# Mutating a nanobody against hydrogenase maturation factor HypA

Target, HypA from Verrucomicrobiota: MHEVGIMESALAAISQQAGTHGATRVARIVLRIGALSGVDVEALRFAYDALTPGTIAADAVLEIQSVPARAHCGQCDTDFGATGGFILTCPRCRAFSSDIRAGRELDIARLEFPVLP

Starting nanobody, numbered sequentially along the chain: QVQLVETGGGLVQPGGSLRLSCTASGFTSSYSFSHWVRQAPGKGLEWLSGIFDNNGRIFYADSVKGRFTISRDNAKNTLYLQMNSLQPDDTAVYFCAKWVFEGFGTSLEYWGQGTQVTVSS

The two are predicted to dock like this:
Amino acid sequence: MHEVGIMESALAAISQQAGTHGATRVARIVLRIGALSGVDVEALRFAYDALTPGTIAADAVLEIQSVPARAHCGQCDTDFGATGGFILTCPRCRAFSSDIRAGRELDIARLEFPVLP
Amino acid sequence: QVQLVETGGGLVQPGGSLRLSCTASGFTSSYSFSHWVRQAPGKGLEWLSGIFDNNGRIFYADSVKGRFTISRDNAKNTLYLQMNSLQPDDTAVYFCAKWVFEGFGTSLEYWGQGTQVTVSS
Repeated sequence: MHEVGIMESALAAISQQAGTHGATRVARIVLRIGALSGVDVEALRFAYDALTPGTIAADAVLEIQSVPARAHCGQCDTDFGATGGFILTCPRCRAFSSDIRAGRELDIARLEFPVLP
Repeated sequence: QVQLVETGGGLVQPGGSLRLSCTASGFTSSYSFSHWVRQAPGKGLEWLSGIFDNNGRIFYADSVKGRFTISRDNAKNTLYLQMNSLQPDDTAVYFCAKWVFEGFGTSLEYWGQGTQVTVSS
């Protein structure tokens, strides 16, 4: 399953970042997942639930921030979204628009660690 | 070394059909978006169709919907564009292109060199 491999990669990065900060547990994981990444958010959430038991993320809340596609049309000098068609075609002039400003994200936006007493 | 190579272009009469192929080599990730773009003489690039390689979701530009069909053969690492009902204004250089996601936060873009399609009596 493609999303299992993505989640494994994310959890490895999370563990490394947590270790750099001296943390042994994670309270919240915020991921940014772009609309153009091809990632199925529900499948990713399912993979998360399957992979986190027994890890530092076992009790962490997963928050997924979906990022809509946004591109810039050089001919019209304007930004546009995918609401009128696929992001690679400008809805105004129909030119190929390869200047993608958002929507290809696959990153950890934030980690939150438990508050120490 | 990664490479995209288009084949299948040529001369065809109006109303005819062609199938373009794009063979990918040297890619290690199947997490990608593969697509076709064309450039007619004296015009800019026009996006035609794309497919997410991981889940098979397909998109078409309105200008070619119903006439063109994108598909792939994963065993051959080959992307196809079946073009039907071709007309003279479909004359262009056709490019295969690919976004490849290589881990968290990184994507790379690759292009083939293009194949010429000419629709003429």

All structures and binding outcomes described here came from computational prediction, not from measurement.

## Variant 1: p.Phe52Leu

With p.Phe52Leu in the binder's CDR2, predicted binding went down, and the starting nanobody remained the working design. Phenylalanine had rested against target Leu36 and Gly38, whereas leucine reached only Gly38. The smaller side chain probably covered this target loop less well, although contacts also shifted at binder Tyr31 and Asn54.

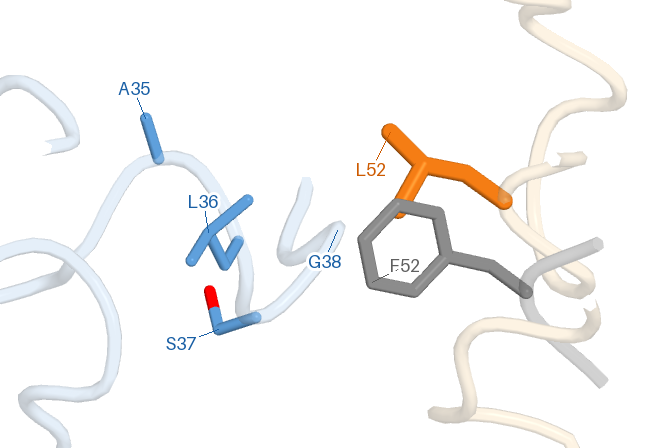
Close-up of p.Phe52Leu, with the old side chain in gray, the new one in orange and target Ala35, Leu36, Ser37 and Gly38 in blue. Only one of the repeated predictions is pictured each time, with dashes for its possible hydrogen bonds; the text follows the consensus of the predictions, so the two can differ.

## Variant 2: p.Trp99Asp

The binder bearing p.Trp99Asp in CDR3 was predicted to stick to the target far worse than the working design. Tryptophan had spanned target Leu36, Leu88 and Arg104, and with aspartate the binder could not be placed reliably. A short, charged side chain was presumably a poor substitute for a broad ring lying against two leucines.

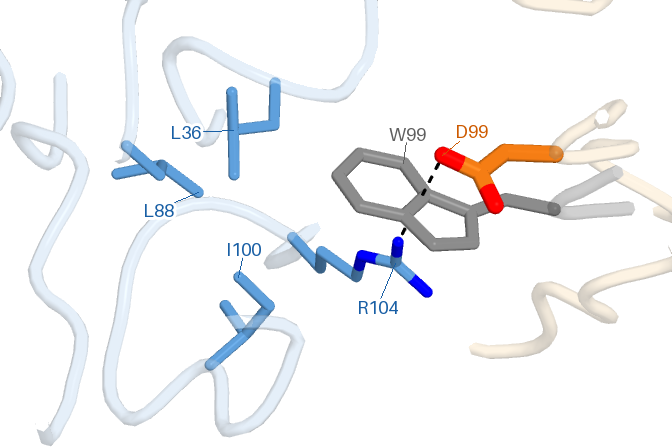
The site of p.Trp99Asp, with target Leu36, Leu88, Ile100 and Arg104.

## Variant 3: p.Phe52Leu and p.Phe104Ala

Combining p.Phe52Leu in CDR2 with p.Phe104Ala in CDR3 greatly weakened predicted affinity. Binder Phe104 had lain against Ile6 and Ala10 on a target helix and Leu106, Asp107 and Ile108 on a target strand. The variant gave no dependable complex. Since p.Phe52Leu alone had cost less, removing most of the nonpolar bulk at position 104 probably added to the damage.

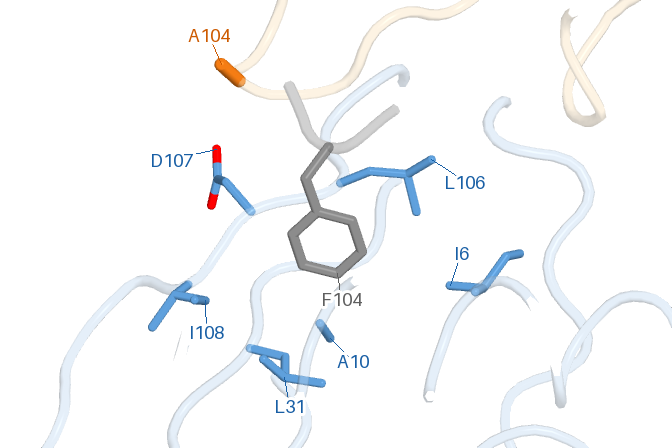
The p.Phe104Ala site, laid onto the earlier design's pose, with target Ile6, Ala10, Leu31 and Leu106 to Ile108.

## Variant 4: p.Phe59Trp

With p.Phe59Trp in CDR2, modelled binding fell sharply. The original ring had touched target Phe86, but the variant's position on the target was too uncertain to assign contacts. Tryptophan kept the aromatic character, so its larger size or different shape may have been the difficulty.

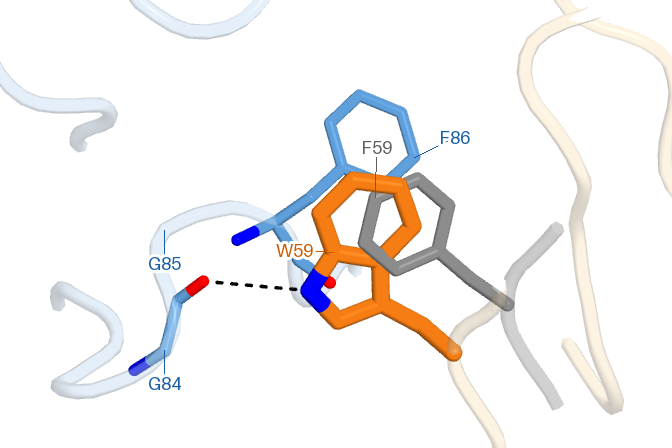
The site of p.Phe59Trp, with target Gly84, Gly85 and Phe86.

## Variant 5: p.Phe59Asp

The binder carrying p.Phe59Asp was expected to hold the target less well than the working design. Aspartate still touched target Phe86, though a carboxylate is generally a poorer partner for that ring than another phenyl group. Binder Trp47 and Trp99 both lost target Leu88, and new contacts from binder Trp47 and Phe52 apparently did not compensate.

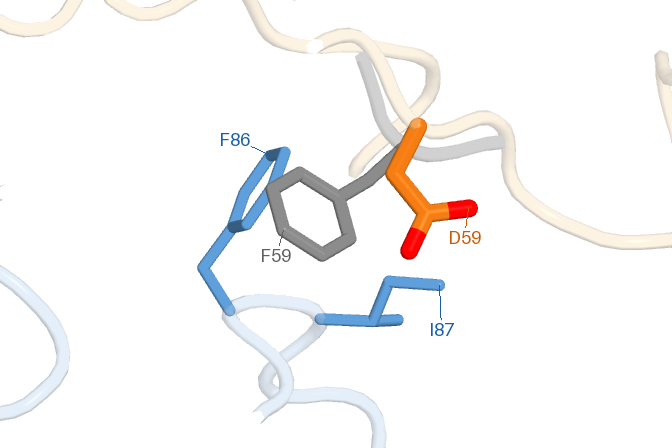
The site of p.Phe59Asp, with target Phe86 and Ile87.

## Variant 6: p.Phe33Leu

The CDR1 mutation p.Phe33Leu weakened computed affinity, so the working design was still the starting sequence. Both side chains met target Phe86. Elsewhere, binder Tyr31 lost its hydrogen bond to the backbone of target Ser37, and binder Phe101 lost target Arg104. The ring at position 33 may therefore have helped to seat other parts of the interface.

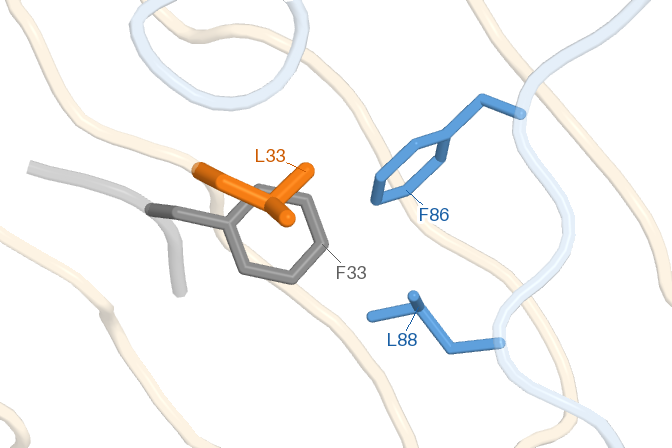
The site of p.Phe33Leu, with target Phe86 and Leu88.

## Variant 7: p.Thr106Asp

With p.Thr106Asp in CDR3, predicted binding went up, and the mutation joined the working design. Neither threonine nor aspartate made a lasting contact with the target, and the only other change was that binder Asn54 no longer touched target His2. The contacts did not explain the gain.

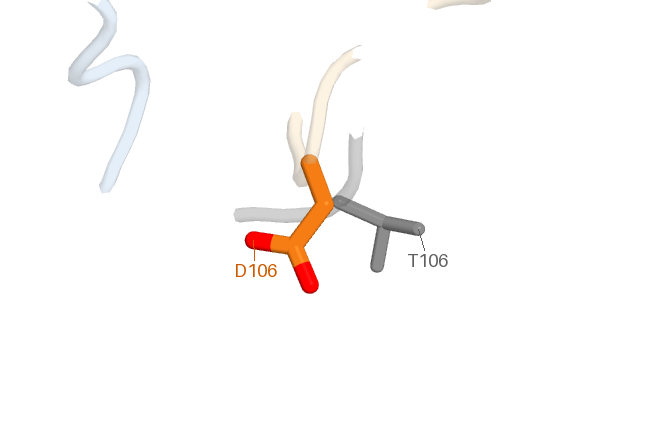
The site of p.Thr106Asp, with no target residue near enough to be drawn.

## Variant 8: p.Tyr31Val and p.Asp53Glu

The binder bearing p.Tyr31Val in CDR1 and p.Asp53Glu in CDR2 was predicted to stick better than the working design, and both mutations were kept. Tyrosine had touched target His2, Ile6, Gly38 and Val39 and hydrogen-bonded to the target backbone from Ser37 to Val39. Valine retained only His2, while binder residue 53 had no consistent target partner before or after.

In exchange, binder Phe52 reached target Phe86, and binder Asn54 and Asn55 gained, respectively, a contact with target Gly38 and a hydrogen bond to its backbone. CDR2 may have settled more closely onto the target, but neither mutation was tried alone, so the credit could not be divided.

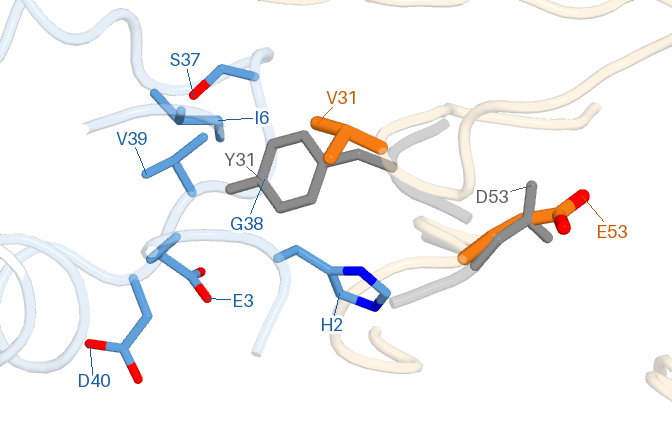
The sites of p.Tyr31Val and p.Asp53Glu, with target His2, Glu3, Ile6 and Ser37 to Asp40.

## Variant 9: p.Trp99Asp

Introduced into the updated working design, p.Trp99Asp severely weakened predicted affinity. Tryptophan had still been bridging target Leu36, Leu88 and Arg104, and its replacement again left no trustworthy binding arrangement. The mutations adopted so far had apparently not reduced the binder's dependence on this ring.

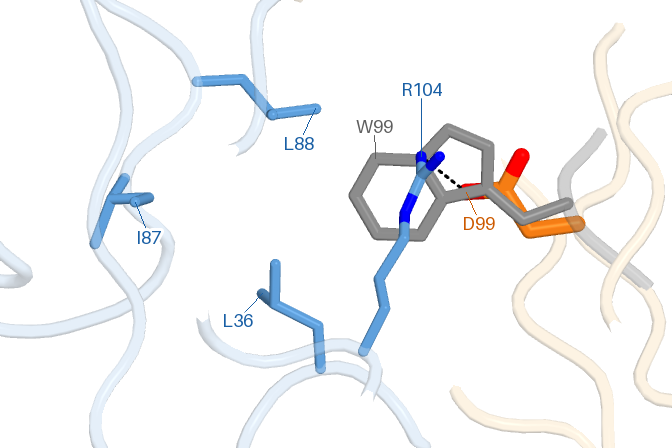
The site of p.Trp99Asp, with target Leu36, Ile87, Leu88 and Arg104.

## Variant 10: p.Phe104Arg and p.Gly105Ala

With p.Phe104Arg and p.Gly105Ala together in CDR3, computed binding dropped steeply. Arginine found no stable partner, whereas phenylalanine had covered the target's helix and strand. Binder Gly105 had made a backbone-to-backbone hydrogen bond with target Leu106, but alanine merely grazed target Arg104. A charge could have been unwelcome on the largely nonpolar patch, or the added methyl group could have disturbed a backbone shape that glycine allowed. This variant could not separate the two.

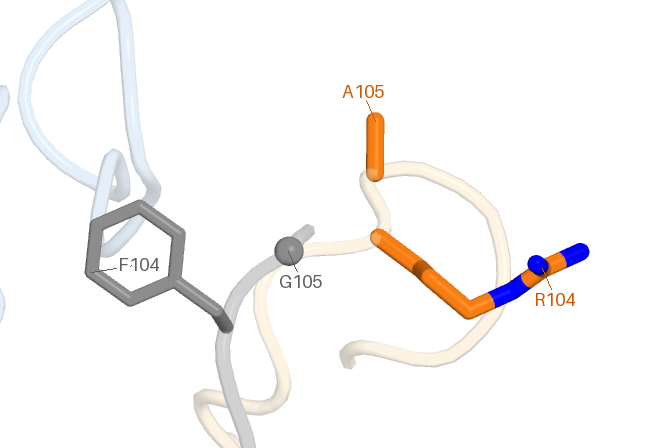
The sites of p.Phe104Arg and p.Gly105Ala, with the old binder laid onto the new pose and no target residue near enough to be drawn.

## Variant 11: p.Ser107Ala

The binder carrying p.Ser107Ala in CDR3 was expected to hold the target better, and it became the working design. Serine had only brushed target Arg104, whereas alanine sat against it, although binder Trp99 lost its packing against target Leu36. Arginine has a hydrocarbon stem beneath its charged tip, which may have suited a small nonpolar neighbour.

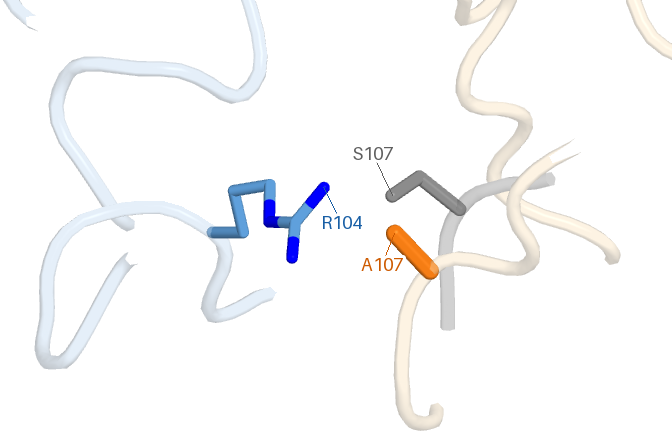
The site of p.Ser107Ala, with target Arg104.

## Variant 12: p.Trp99Ser

The mutation p.Trp99Ser greatly reduced modelled affinity. In the working design, tryptophan lay against target Leu88, Ile100 and Arg104 and hydrogen-bonded to the backbone of target Leu36. The serine variant could not be positioned with confidence. Because serine is neutral, this suggested that the aspartate results reflected loss of the ring and not just added charge.

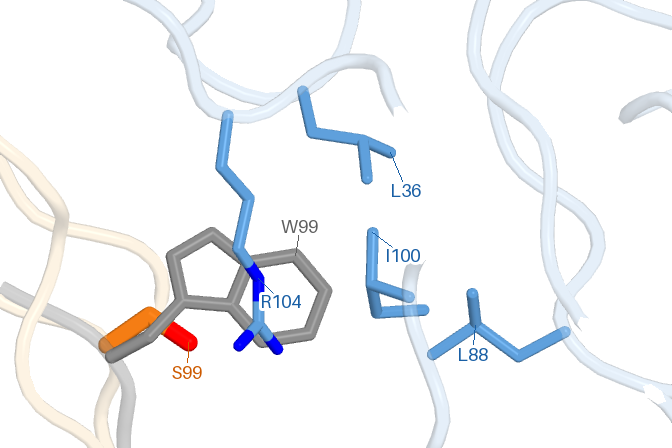
The site of p.Trp99Ser, with target Leu36, Leu88, Ile100 and Arg104.

## Variant 13: p.Gly103Arg and p.Ala107Tyr

With p.Gly103Arg and p.Ala107Tyr in CDR3, predicted binding went down, and neither was kept. Glycine had lightly touched target Ser9 and Leu106, and arginine skimmed only Ser9. Tyrosine preserved alanine's contact with target Arg104 and added a hydrogen bond to it. Binder Trp99 regained packing against target Leu36, but binder Asn54 lost its hydrogen bond to the backbone of target Ser37. Extra bulk at either position may have shifted the fit enough to outweigh the new interactions.

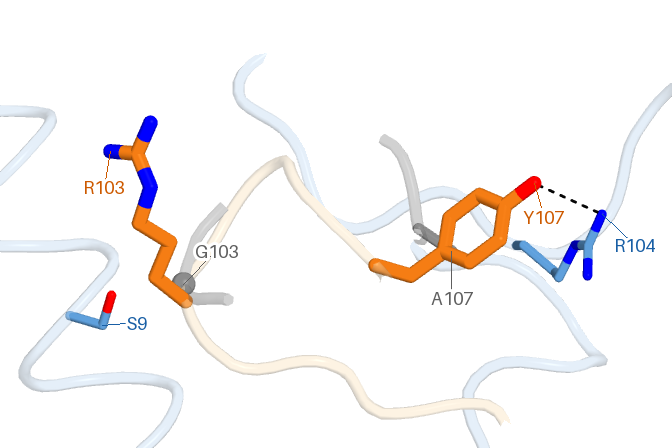
The sites of p.Ala107Tyr and p.Gly103Arg, with target Ser9 and Arg104.

## Variant 14: p.Trp99Glu

The binder bearing p.Trp99Glu was predicted to stick far worse than the working design. Glutamate formed a salt bridge with target Arg104 but gave up tryptophan's interactions with target Leu36, Leu88 and Ile100. Binder Glu109 meanwhile lost its own salt bridge to that arginine, so one charge pair had simply replaced another. Binder His35 also lost target Leu88, and binder Asn54 lost its hydrogen bond to target Ser37.

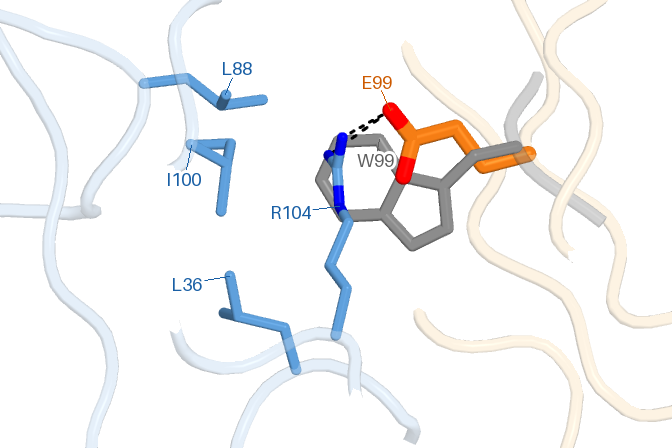
The site of p.Trp99Glu, with target Leu36, Leu88, Ile100 and Arg104.

## Variant 15: p.Phe104Met

The CDR3 mutation p.Phe104Met improved predicted affinity and was carried forward. Methionine kept the contacts with target Ala10, Leu106 and Asp107 and let go of Ile6 and Ile108. It also touched target Ser9 and hydrogen-bonded to it through its own backbone. A flexible side chain may have preserved nonpolar coverage while letting the binder's main chain approach the helix.

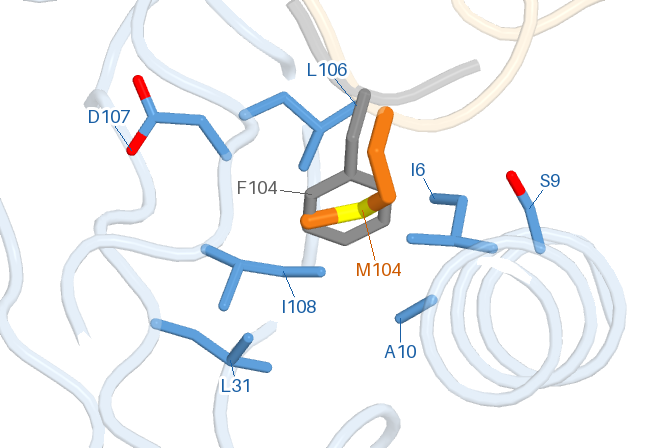
The site of p.Phe104Met, with target Ile6, Ser9, Ala10, Leu31 and Leu106 to Ile108.

## Variant 16: p.Trp99Leu

With p.Trp99Leu, computed binding fell a long way. Leucine touched target Leu36 and Ile100 but lacked tryptophan's contacts with target Leu88 and Arg104 and its hydrogen bond to the Leu36 backbone. Binder His35 and Trp47 also lost target Leu88, and gains elsewhere, including at target Phe96, did not make up the difference. Nonpolar character alone seemed insufficient without the indole ring's reach and hydrogen-bond donor.

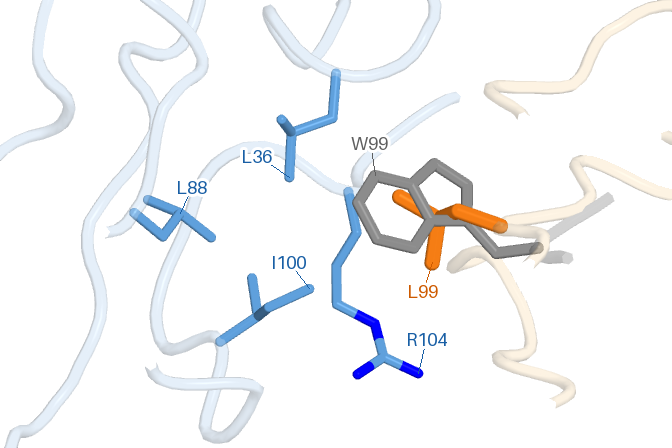
The site of p.Trp99Leu, with target Leu36, Leu88, Ile100 and Arg104.

## Variant 17: p.Trp99Asp

The binder carrying p.Trp99Asp, now alongside Met104 and Ala107, was expected to hold the target far less well than the working design. Tryptophan had linked the backbone of target Leu36 with target Leu88, Ile100 and Arg104. As in the earlier backgrounds, aspartate yielded no reliable complex, probably because it could not span those residues.

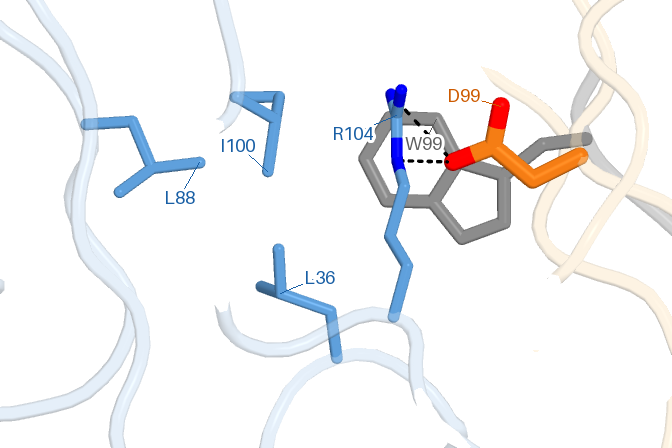
The site of p.Trp99Asp, with target Leu36, Leu88, Ile100 and Arg104.

## Variant 18: p.Val31Thr and p.Asn55Arg

Pairing p.Val31Thr in CDR1 with p.Asn55Arg in CDR2 weakened modelled affinity. Valine had by now come to rest on target Ile6, whereas threonine met target Gly38. Arginine traded asparagine's hydrogen bond to the Gly38 backbone for salt bridges with target Glu3 and Asp40. Binder Asn54 gained a hydrogen bond to Glu3, but it and binder Phe52 lost some of their hold on target Ser37 and Gly38. A close fit to that loop may have mattered more than the charge pairs, though neither mutation could be blamed separately.

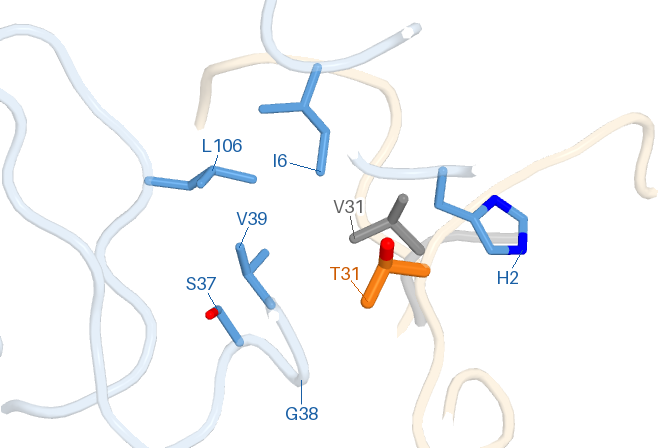
The site of p.Val31Thr, with target His2, Ile6, Ser37 to Val39 and Leu106.

## Variant 19: p.Asn54Ser

With p.Asn54Ser in CDR2, predicted binding stayed about the same, and the working design kept asparagine. Serine preserved the contact with target His2 and the hydrogen bond to the backbone of target Gly38. It lost the packing against Gly38 and the bond to the backbone of target Ser37, which suggested that those two interactions were dispensable here.

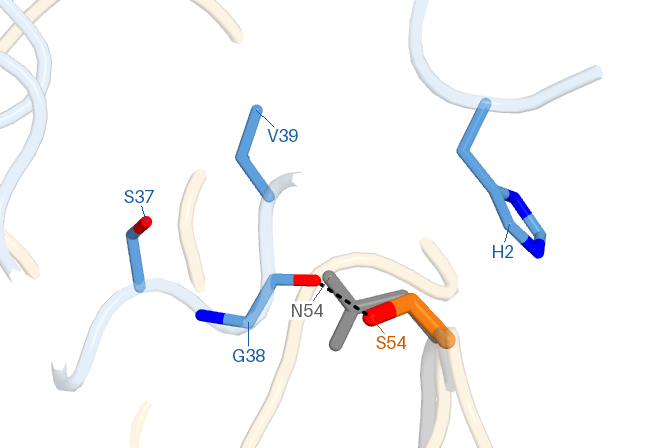
The site of p.Asn54Ser, with target His2, Ser37, Gly38 and Val39.

## The final design

The best design combined p.Tyr31Val, p.Asp53Glu, p.Phe104Met, p.Thr106Asp and p.Ser107Ala. It was predicted to bind far better than the starting nanobody, and its interface was modelled with confidence.

Final sequence: QVQLVETGGGLVQPGGSLRLSCTASGFTSSVSFSHWVRQAPGKGLEWLSGIFENNGRIFYADSVKGRFTISRDNAKNTLYLQMNSLQPDDTAVYFCAKWVFEGMGDALEYWGQGTQVTVSS

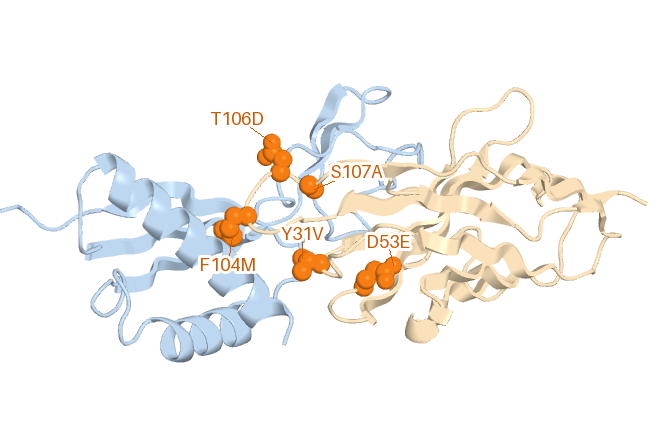
The whole final complex, with the target in pale blue, the binder in pale orange and the side chains that differ from the start as orange spheres.

## What HypA wants from a binder

The predictions most consistently favored tryptophan at binder position 99, reaching target Leu88, Ile100, Arg104 and the Leu36 backbone. Further along CDR3, they favored a sizeable nonpolar residue at 104 against the target's helix and strand, with methionine ahead of phenylalanine, and alanine at 107 beside target Arg104. Aspartate at binder position 106 helped for reasons the contacts did not reveal. The best design also had binder Gly105 paired with the backbone of target Leu106, and binder Glu109 in a salt bridge with target Arg104.

Outside CDR3, the predictions favored phenylalanine at binder positions 33 and 59 against target Phe86, and at 52 against the target loop from Leu36 to Gly38. Either asparagine or serine served at binder position 54, and Val31 and Glu53 were favored as a pair. Binder framework residues Val37, Leu45, Trp47 and Trp111 gathered around target Phe96 but were never varied.

The predictions argued against replacing binder Trp99, swapping those three phenylalanines for the alternatives tried, or using the combinations that put alanine or arginine at binder position 104. They also disfavored new salt bridges gained at the expense of close packing and hydrogen bonds to the target's backbone.